The target is membrane-associated protein slr1513 from Synechocystis sp.

Target sequence: AKPANKLVIVTEKILLKKIAKIIDESGAKGYTVMNTGGKGSRNVRSSGQPNTSDIEANIKFEILTETREMAEEIADRVAVKYFNDYAGIIYICSAEVLYGHTFCGPEGC

Starting antibody Fv, numbered sequentially along each chain: VH: QITLKESGPTLVKPTQTLTLTCTVSGFSLTSYNVNWIRQPPGKALEWLGVIWSNGDKDYNAAFMSRLTITKDNSKNQVVLTMNNMDPVDTATYYCARQSGDGDVDGFDYWGQGTLVTVSS VL: DIQMTQSPSSLSASVGDRVTITCKASQDVKFRLAWYQQKPGKAPKLLIYDALARFTGVPDRFSGSGYGTDFTFTISSLQPEDIATYFCQQDYNTPYTFGQGTKLEIK

The predicted pose of the binder on its target:
Amino acid sequence: AKPANKLVIVTEKILLKKIAKIIDESGAKGYTVMNTGGKGSRNVRSSGQPNTSDIEANIKFEILTETREMAEEIADRVAVKYFNDYAGIIYICSAEVLYGHTFCGPEGC
Amino acid sequence: QITLKESGPTLVKPTQTLTLTCTVSGFSLTSYNVNWIRQPPGKALEWLGVIWSNGDKDYNAAFMSRLTITKDNSKNQVVLTMNNMDPVDTATYYCARQSGDGDVDGFDYWGQGTLVTVSS
Amino acid sequence: DIQMTQSPSSLSASVGDRVTITCKASQDVKFRLAWYQQKPGKAPKLLIYDALARFTGVPDRFSGSGYGTDFTFTISSLQPEDIATYFCQQDYNTPYTFGQGTKLEIK
Repeated sequence: AKPANKLVIVTEKILLKKIAKIIDESGAKGYTVMNTGGKGSRNVRSSGQPNTSDIEANIKFEILTETREMAEEIADRVAVKYFNDYAGIIYICSAEVLYGHTFCGPEGC
Repeated sequence: QITLKESGPTLVKPTQTLTLTCTVSGFSLTSYNVNWIRQPPGKALEWLGVIWSNGDKDYNAAFMSRLTITKDNSKNQVVLTMNNMDPVDTATYYCARQSGDGDVDGFDYWGQGTLVTVSS
Repeated sequence: DIQMTQSPSSLSASVGDRVTITCKASQDVKFRLAWYQQKPGKAPKLLIYDALARFTGVPDRFSGSGYGTDFTFTISSLQPEDIATYFCQQDYNTPYTFGQGTKLEIK
């Protein structure tokens, strides 16, 4: 097993391409993105529309990084550029990677 | 097409006031910031100040006492005024665009610059 | 004020060489670091912003890295049209400040 940091970013779908660009430029090995729907109180969205339970209101990124420093730098770039104007939350979880050629390399975890 | 162009006198006598106009095209002054930067011949670039999209201003403290930046959003013009010019102020003067809320940071588009010579 | 110090002041390299220029900030600027190219008699052109992001239309042989105070600019395979002066700039705090420049020449 290889220890990793899982960076999680949940934010407005309009930011998908912008966040993907930051992740790619930061040198992370890859990420998973998923549409998320749900209910929550939101006083302000960038679109000005109320948040409903309807699908495609938010996206969630999950990024595995070898170092916490990389996860924090990605988080800084996203939050500083966008979170004054867009709703979002970022958190880091600990993870162990058991399999994954891209993250672990050809010799495995 | 995004452009910025500096215009004004190229020769100024010591103690006179320099006025340069930056005329912009292809973007709105209500959405982007405009900075003034100068470069003395053979020397490093020196930031003079910025006028923010909302009309607020920040100046380099070294020039604050004699520097004024204003703009007219409807005319697409940003004006630099620098009092009490001295031969050491001889430089190429640039205006440059800065995004206020965009993805791109830094000064993404620059004018061609205008050389201002201060001599008697 | 945040001082930006570049190394080297000048360098000569051959076409195809890997070129590296460094920039040190006197204070933490996070990721707020840009790289510009300036050819004689011309305005600077933005190449890299936010330490590592390439500006539109910039060839991928140009890259940047770093965070905090130590930054690196790299040309992976030098081309004849890359002859210029290169300089860094922090846009973390006003006054925005520039490095003194690195003059790049072809051997």

All structures and binding effects described here are predicted by computation, and none has been measured.

What happens with light Leu52Arg, in CDR-L2?

Prediction: The variant is predicted to bind better and becomes the parent sequence. Leucine rests against target Glu25 and Arg77, whereas arginine hydrogen-bonds to target Ser26 and the backbone of Glu25. These polar contacts may outweigh the cost of a positive charge near target Arg77. Elsewhere, light Tyr92 gains packing against target Val80, heavy Asp103 stops packing against target Lys18, and light Tyr49 loses its hydrogen bond to target Lys21.

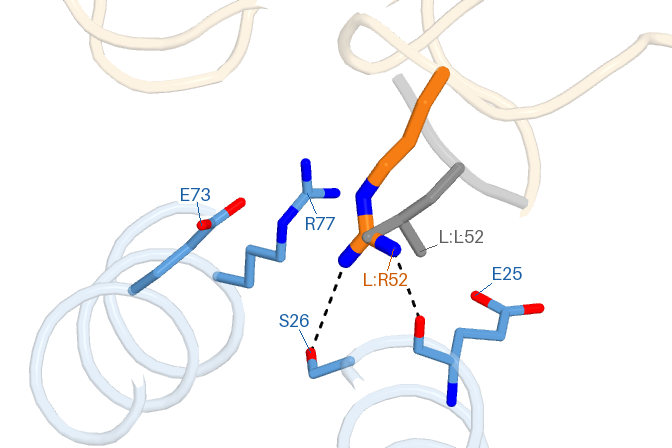
Light Leu52Arg, with the old side chain in gray, the new one in orange, and target Glu25, Ser26, Glu73 and Arg77 in blue. Throughout, dashed lines are the polar contacts of just the one model drawn; the text follows the consensus of the predictions, so the two can differ.

How does heavy Gly102Asp, in CDR-H3, affect binding?

Prediction: Predicted affinity is slightly higher, and this variant becomes the parent sequence. The glycine backbone hydrogen-bonds to target Lys81, while the aspartate makes no lasting contact with the target. Light Lys30, however, gains packing and a salt bridge with target Asp76, so the small benefit may be indirect.

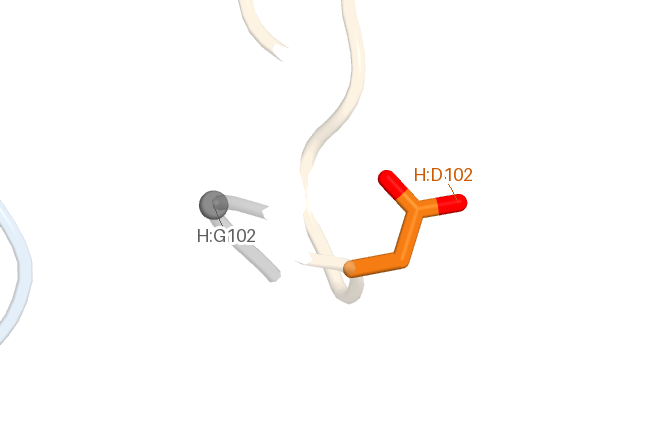
Heavy Gly102Asp, with the old binder laid onto the new pose and no target residue near enough to draw.

What does light Arg52Lys, which keeps the positive charge, do?

Prediction: The variant is predicted to bind worse, so arginine stays. In the current parent sequence, the arginine also forms a salt bridge with target Glu73. Lysine keeps the hydrogen bond to the target Glu25 backbone and remains near Arg77, but loses the links to Ser26 and Glu73. Light Lys30 also lets go of target Asp76. Arginine's broad guanidinium group probably bridges partners that lysine's single amine cannot.

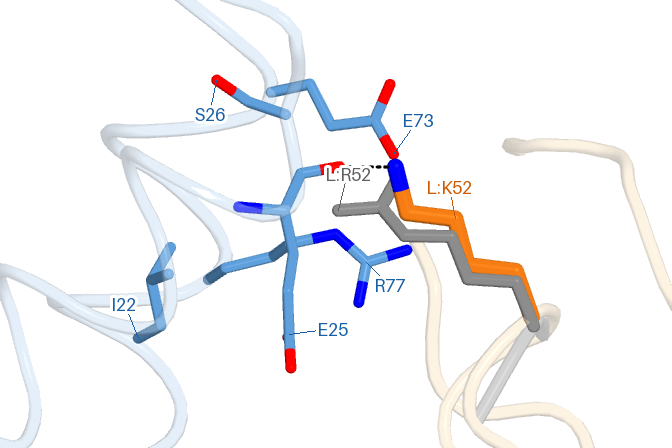
Light Arg52Lys beside target Ile22, Glu25, Ser26, Glu73 and Arg77.

What follows from light Asp50Met, in CDR-L2?

Prediction: The predicted effect is strongly negative, and the mutation is dropped. The aspartate makes a salt bridge with target Lys81 and a backbone hydrogen bond with target Arg77. The variant cannot be placed reliably on the target, so its contacts are unknown, but a neutral methionine would leave this basic patch without a nearby countercharge.

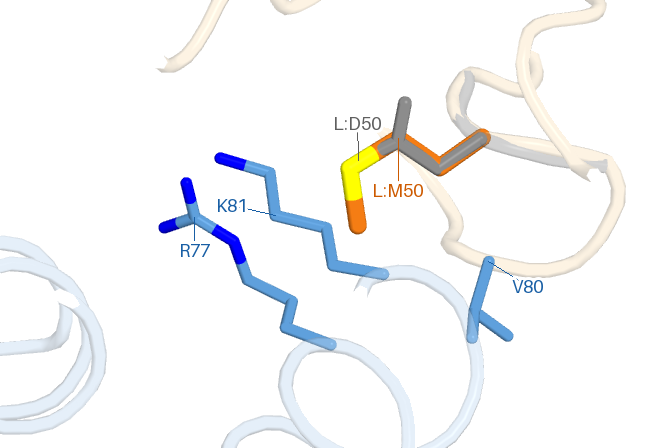
Light Asp50Met with target Arg77, Val80 and Lys81, the old binder laid onto the new pose.

How do heavy Asp105Leu, in CDR-H3, and light Lys30His, in CDR-L1, fare together?

Prediction: The pair is predicted to destabilize the complex greatly, and neither mutation is kept. In the parent sequence, heavy Asp105 pairs with target Lys81 and light Lys30 with target Asp76. Leucine is uncharged and histidine mostly so, which would undermine both salt bridges. No dependable structure emerges, and this variant alone cannot divide the blame.

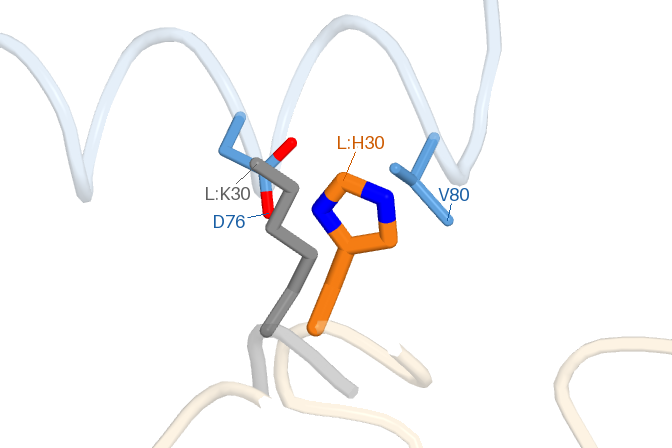
Light Lys30His near target Asp76 and Val80.

What is the effect of light Ala51Asp, in CDR-L2?

Prediction: Predicted affinity is about the same, and the parent sequence stands. Alanine only grazes target Arg77. Aspartate forms a salt bridge with it but also lies near the negative charge of target Glu73. Heavy Asp103 regains packing against target Lys18, while light Lys30 and Phe31 lose their contacts with target Asp76. The gains and losses appear to cancel, which shows why a new salt bridge must be judged with its surroundings.

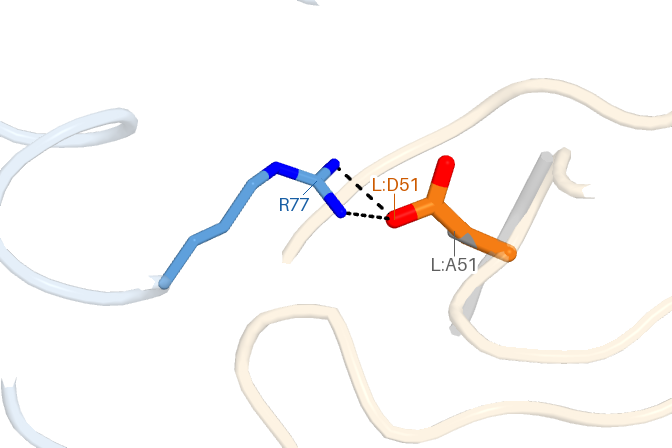
Light Ala51Asp next to target Arg77.

What about a small hydrophobic side chain in CDR-L2, with light Arg52Val?

Prediction: This variant is predicted to bind far worse and is set aside. Its bound arrangement is uncertain, but a valine side chain cannot reproduce arginine's hydrogen bonds to target Glu25 and Ser26 or its salt bridge with Glu73. Short and branched near the backbone, it may also miss the packing that the original leucine offers.

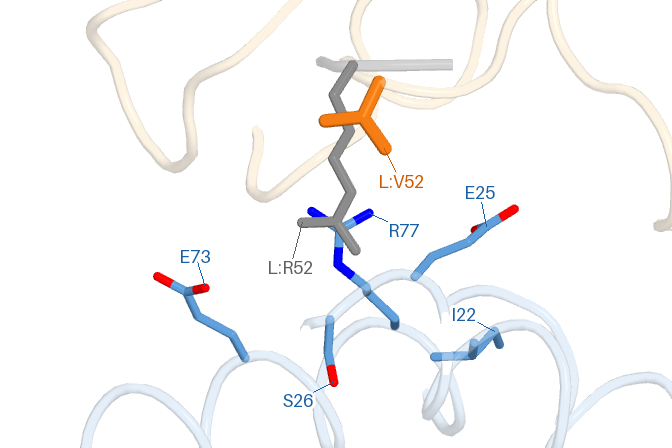
Light Arg52Val with target Ile22, Glu25, Ser26, Glu73 and Arg77.

What does heavy Asp105Leu do by itself?

Prediction: Predicted affinity is far lower, so the aspartate remains. Leucine cannot form the salt bridge with target Lys81, and no trustworthy pose shows what it does instead. This mutation is enough for a large loss without light Lys30His, suggesting that the parent sequence relies on the charge here or tolerates a hydrophobic replacement poorly.

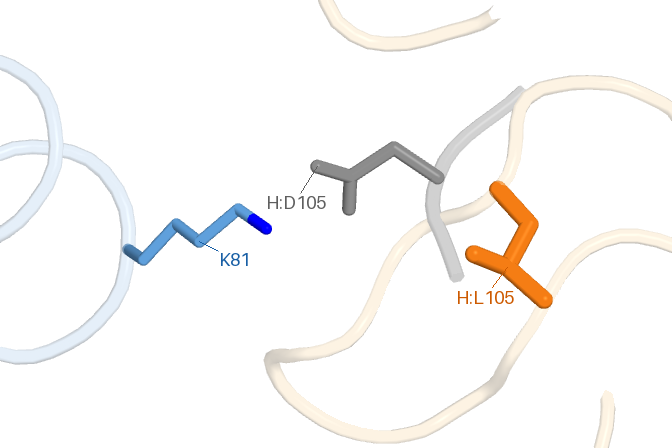
Heavy Asp105Leu beside target Lys81.

How does the complex respond to heavy Lys57Thr, in CDR-H2?

Prediction: The predicted effect is roughly neutral, and the mutation is not carried forward. Neither lysine nor threonine holds a contact with the target, which fits that result. Some light-chain contacts do disappear: the Lys30 salt bridge to target Asp76, Phe31 packing against target Lys81, and the Arg52 hydrogen bond to target Ser26. No direct contact explains these shifts.

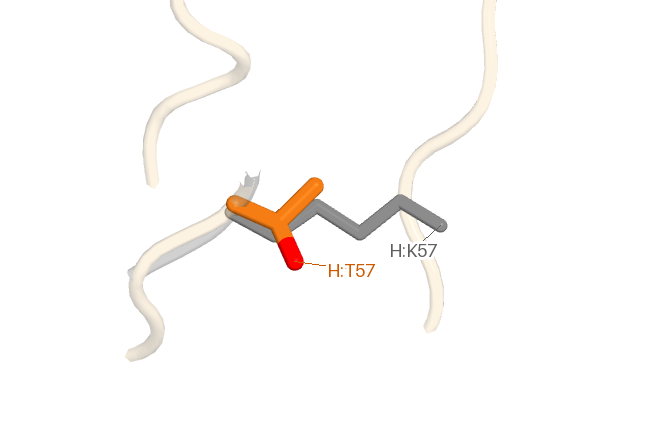
Heavy Lys57Thr, with no target residue close enough to show.

What comes of enlarging an aromatic ring in CDR-L1, with light Phe31Trp?

Prediction: The mutation is predicted to destabilize the complex severely and is discarded. Phenylalanine lies against Asp76, Arg77, Val80 and Lys81 on a target helix, where valine and the carbon stems of the charged residues can support a flat ring. Tryptophan may be too bulky for that space, although the modelled complex is too uncertain to confirm a clash.

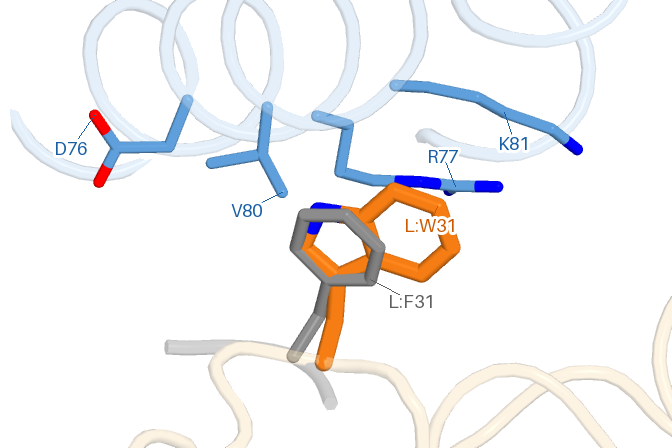
Light Phe31Trp with target Asp76, Arg77, Val80 and Lys81.

What happens when light Lys30Tyr is combined with light Arg52Trp?

Prediction: The combination is predicted to bind far worse, leaving the parent sequence unchanged. Both mutations trade a positive charge for an aromatic ring, ruling out the salt bridges from light position 30 to target Asp76 and from light position 52 to target Glu73. No clear binding mode is found, and either mutation or both could be responsible.

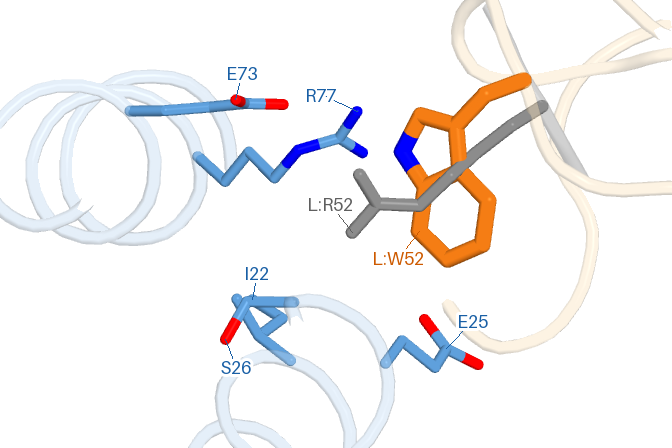
Light Arg52Trp among target Ile22, Glu25, Ser26, Glu73 and Arg77.

And what of light Lys30Arg together with light Arg52Val?

Prediction: The predicted effect is strongly negative, and both are dropped. Arginine retains a charge that could pair with target Asp76, but valine gives up the polar links to target Glu25, Ser26 and Glu73. The new contacts cannot be assigned with confidence. Because light Arg52Val is already very damaging alone, this variant says little about light Lys30Arg.

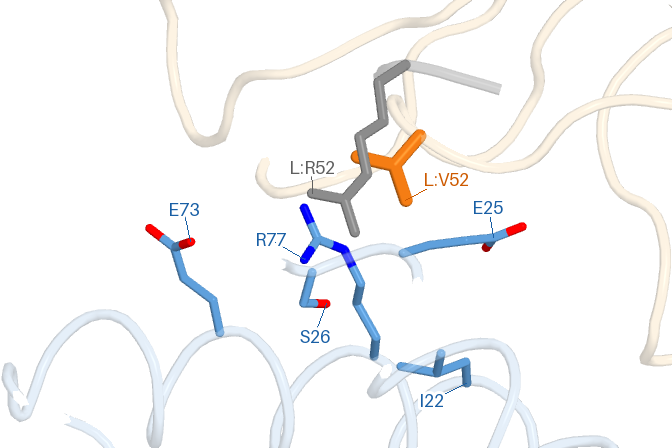
Light Arg52Val in the double variant, with target Ile22, Glu25, Ser26, Glu73 and Arg77.

How does light Lys30Arg fare alone?

Prediction: Predicted affinity is much lower, so lysine is retained. Lysine both packs against target Asp76 and forms a salt bridge with it, while the arginine variant yields no reliable pose. Since the charge is preserved, the larger, flatter end of arginine may fit poorly, but the known contacts do not explain so large a loss.

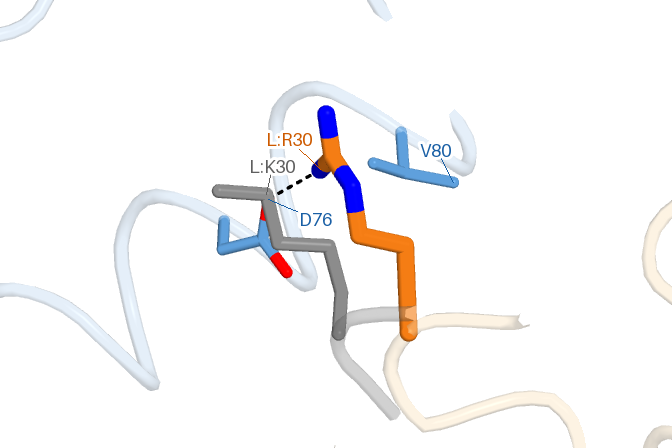
Light Lys30Arg near target Asp76 and Val80.

What does an acidic residue in CDR-L1 do, as in light Phe31Asp?

Prediction: The variant is predicted to bind far worse and is not kept. Its position on the target is unresolved. Aspartate lacks the ring that covers target Asp76, Arg77, Val80 and Lys81, and it might be repelled by Asp76. Together with the tryptophan result, this suggests that both size and hydrophobic character matter here.

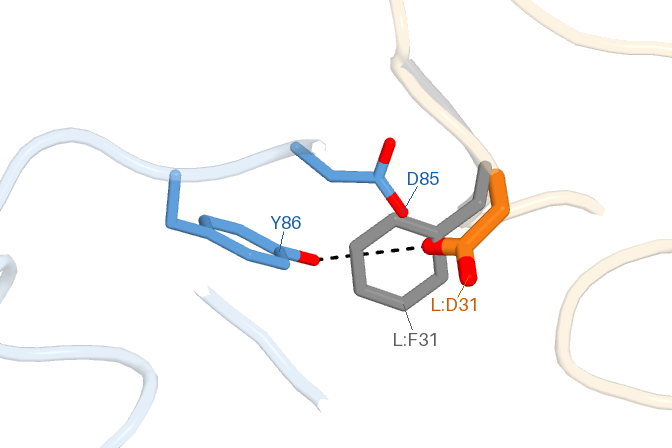
Light Phe31Asp with target Asp85 and Tyr86, the old binder laid onto the new pose.

What results from the neighboring CDR-L2 mutations light Asp50Glu and light Ala51Tyr?

Prediction: The pair is predicted to stabilize the complex, and the variant becomes the parent sequence. Light Asp50 has a salt bridge with target Lys81 and a backbone hydrogen bond with target Arg77, whereas the longer glutamate forms salt bridges with both. At light position 51, alanine's faint contact with target Arg77 gives way to a tyrosine that packs against target Glu73 and hydrogen-bonds to it.

Meanwhile, heavy Asp103 loses its salt bridge with target Lys18 and its backbone hydrogen bond with target Lys81, and heavy Asp105 no longer pairs with that Lys81. The light-chain gains seem to outweigh these losses, though neither mutation can be credited separately.

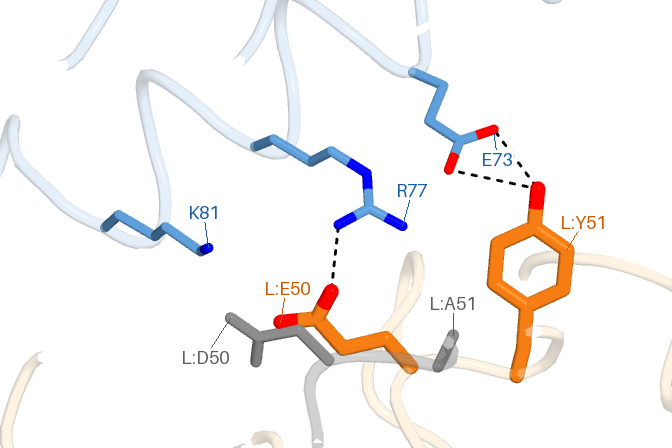
Light Asp50Glu and Ala51Tyr with target Glu73, Arg77 and Lys81.

The best design overall carries heavy Gly102Asp and light Asp50Glu, Ala51Tyr and Leu52Arg. It is predicted to bind far better than the starting antibody, with moderate confidence in the modelled interface.

Final sequence: VH: QITLKESGPTLVKPTQTLTLTCTVSGFSLTSYNVNWIRQPPGKALEWLGVIWSNGDKDYNAAFMSRLTITKDNSKNQVVLTMNNMDPVDTATYYCARQSGDDDVDGFDYWGQGTLVTVSS VL: DIQMTQSPSSLSASVGDRVTITCKASQDVKFRLAWYQQKPGKAPKLLIYEYRARFTGVPDRFSGSGYGTDFTFTISSLQPEDIATYFCQQDYNTPYTFGQGTKLEIK

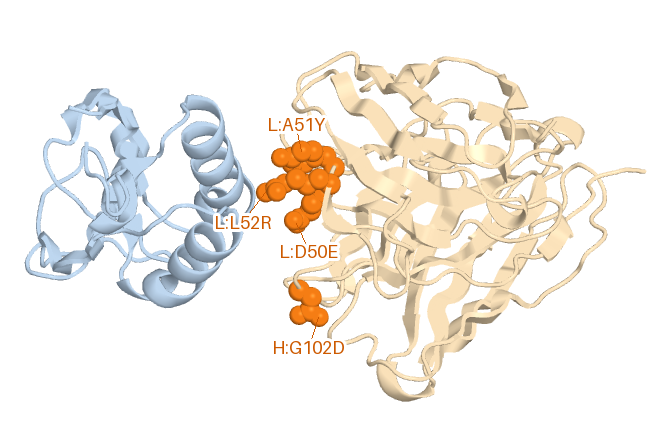
The whole final complex, with the target in pale blue, the binder in pale orange, and side chains that differ from the start as orange spheres.

The predictions favor a binder whose light chain matches the mixed charges on the target's helical face from Glu73 to Lys81. Light position 50 suits an acid, with glutamate reaching target Arg77 and Lys81. Target Glu73 is met by a hydrogen-bonding tyrosine at light position 51, favored in combination with that glutamate, and by arginine at light position 52. Light Phe31 supplies the central packing, light Lys30 rests against target Asp76, and light framework Tyr67 packs against target Glu73 while hydrogen-bonding to Asp76. On the heavy chain, Asp103 pairs with target Lys21, and aspartate is preferred to leucine at position 105, although its salt bridge is absent from the final model.

The predictions disfavor methionine at light position 50, tryptophan or aspartate at light position 31, and valine at light position 52. Preserving charge is not enough either: they favor lysine over arginine at light position 30 and the reverse at light position 52, suggesting that shape and reach must suit each site too.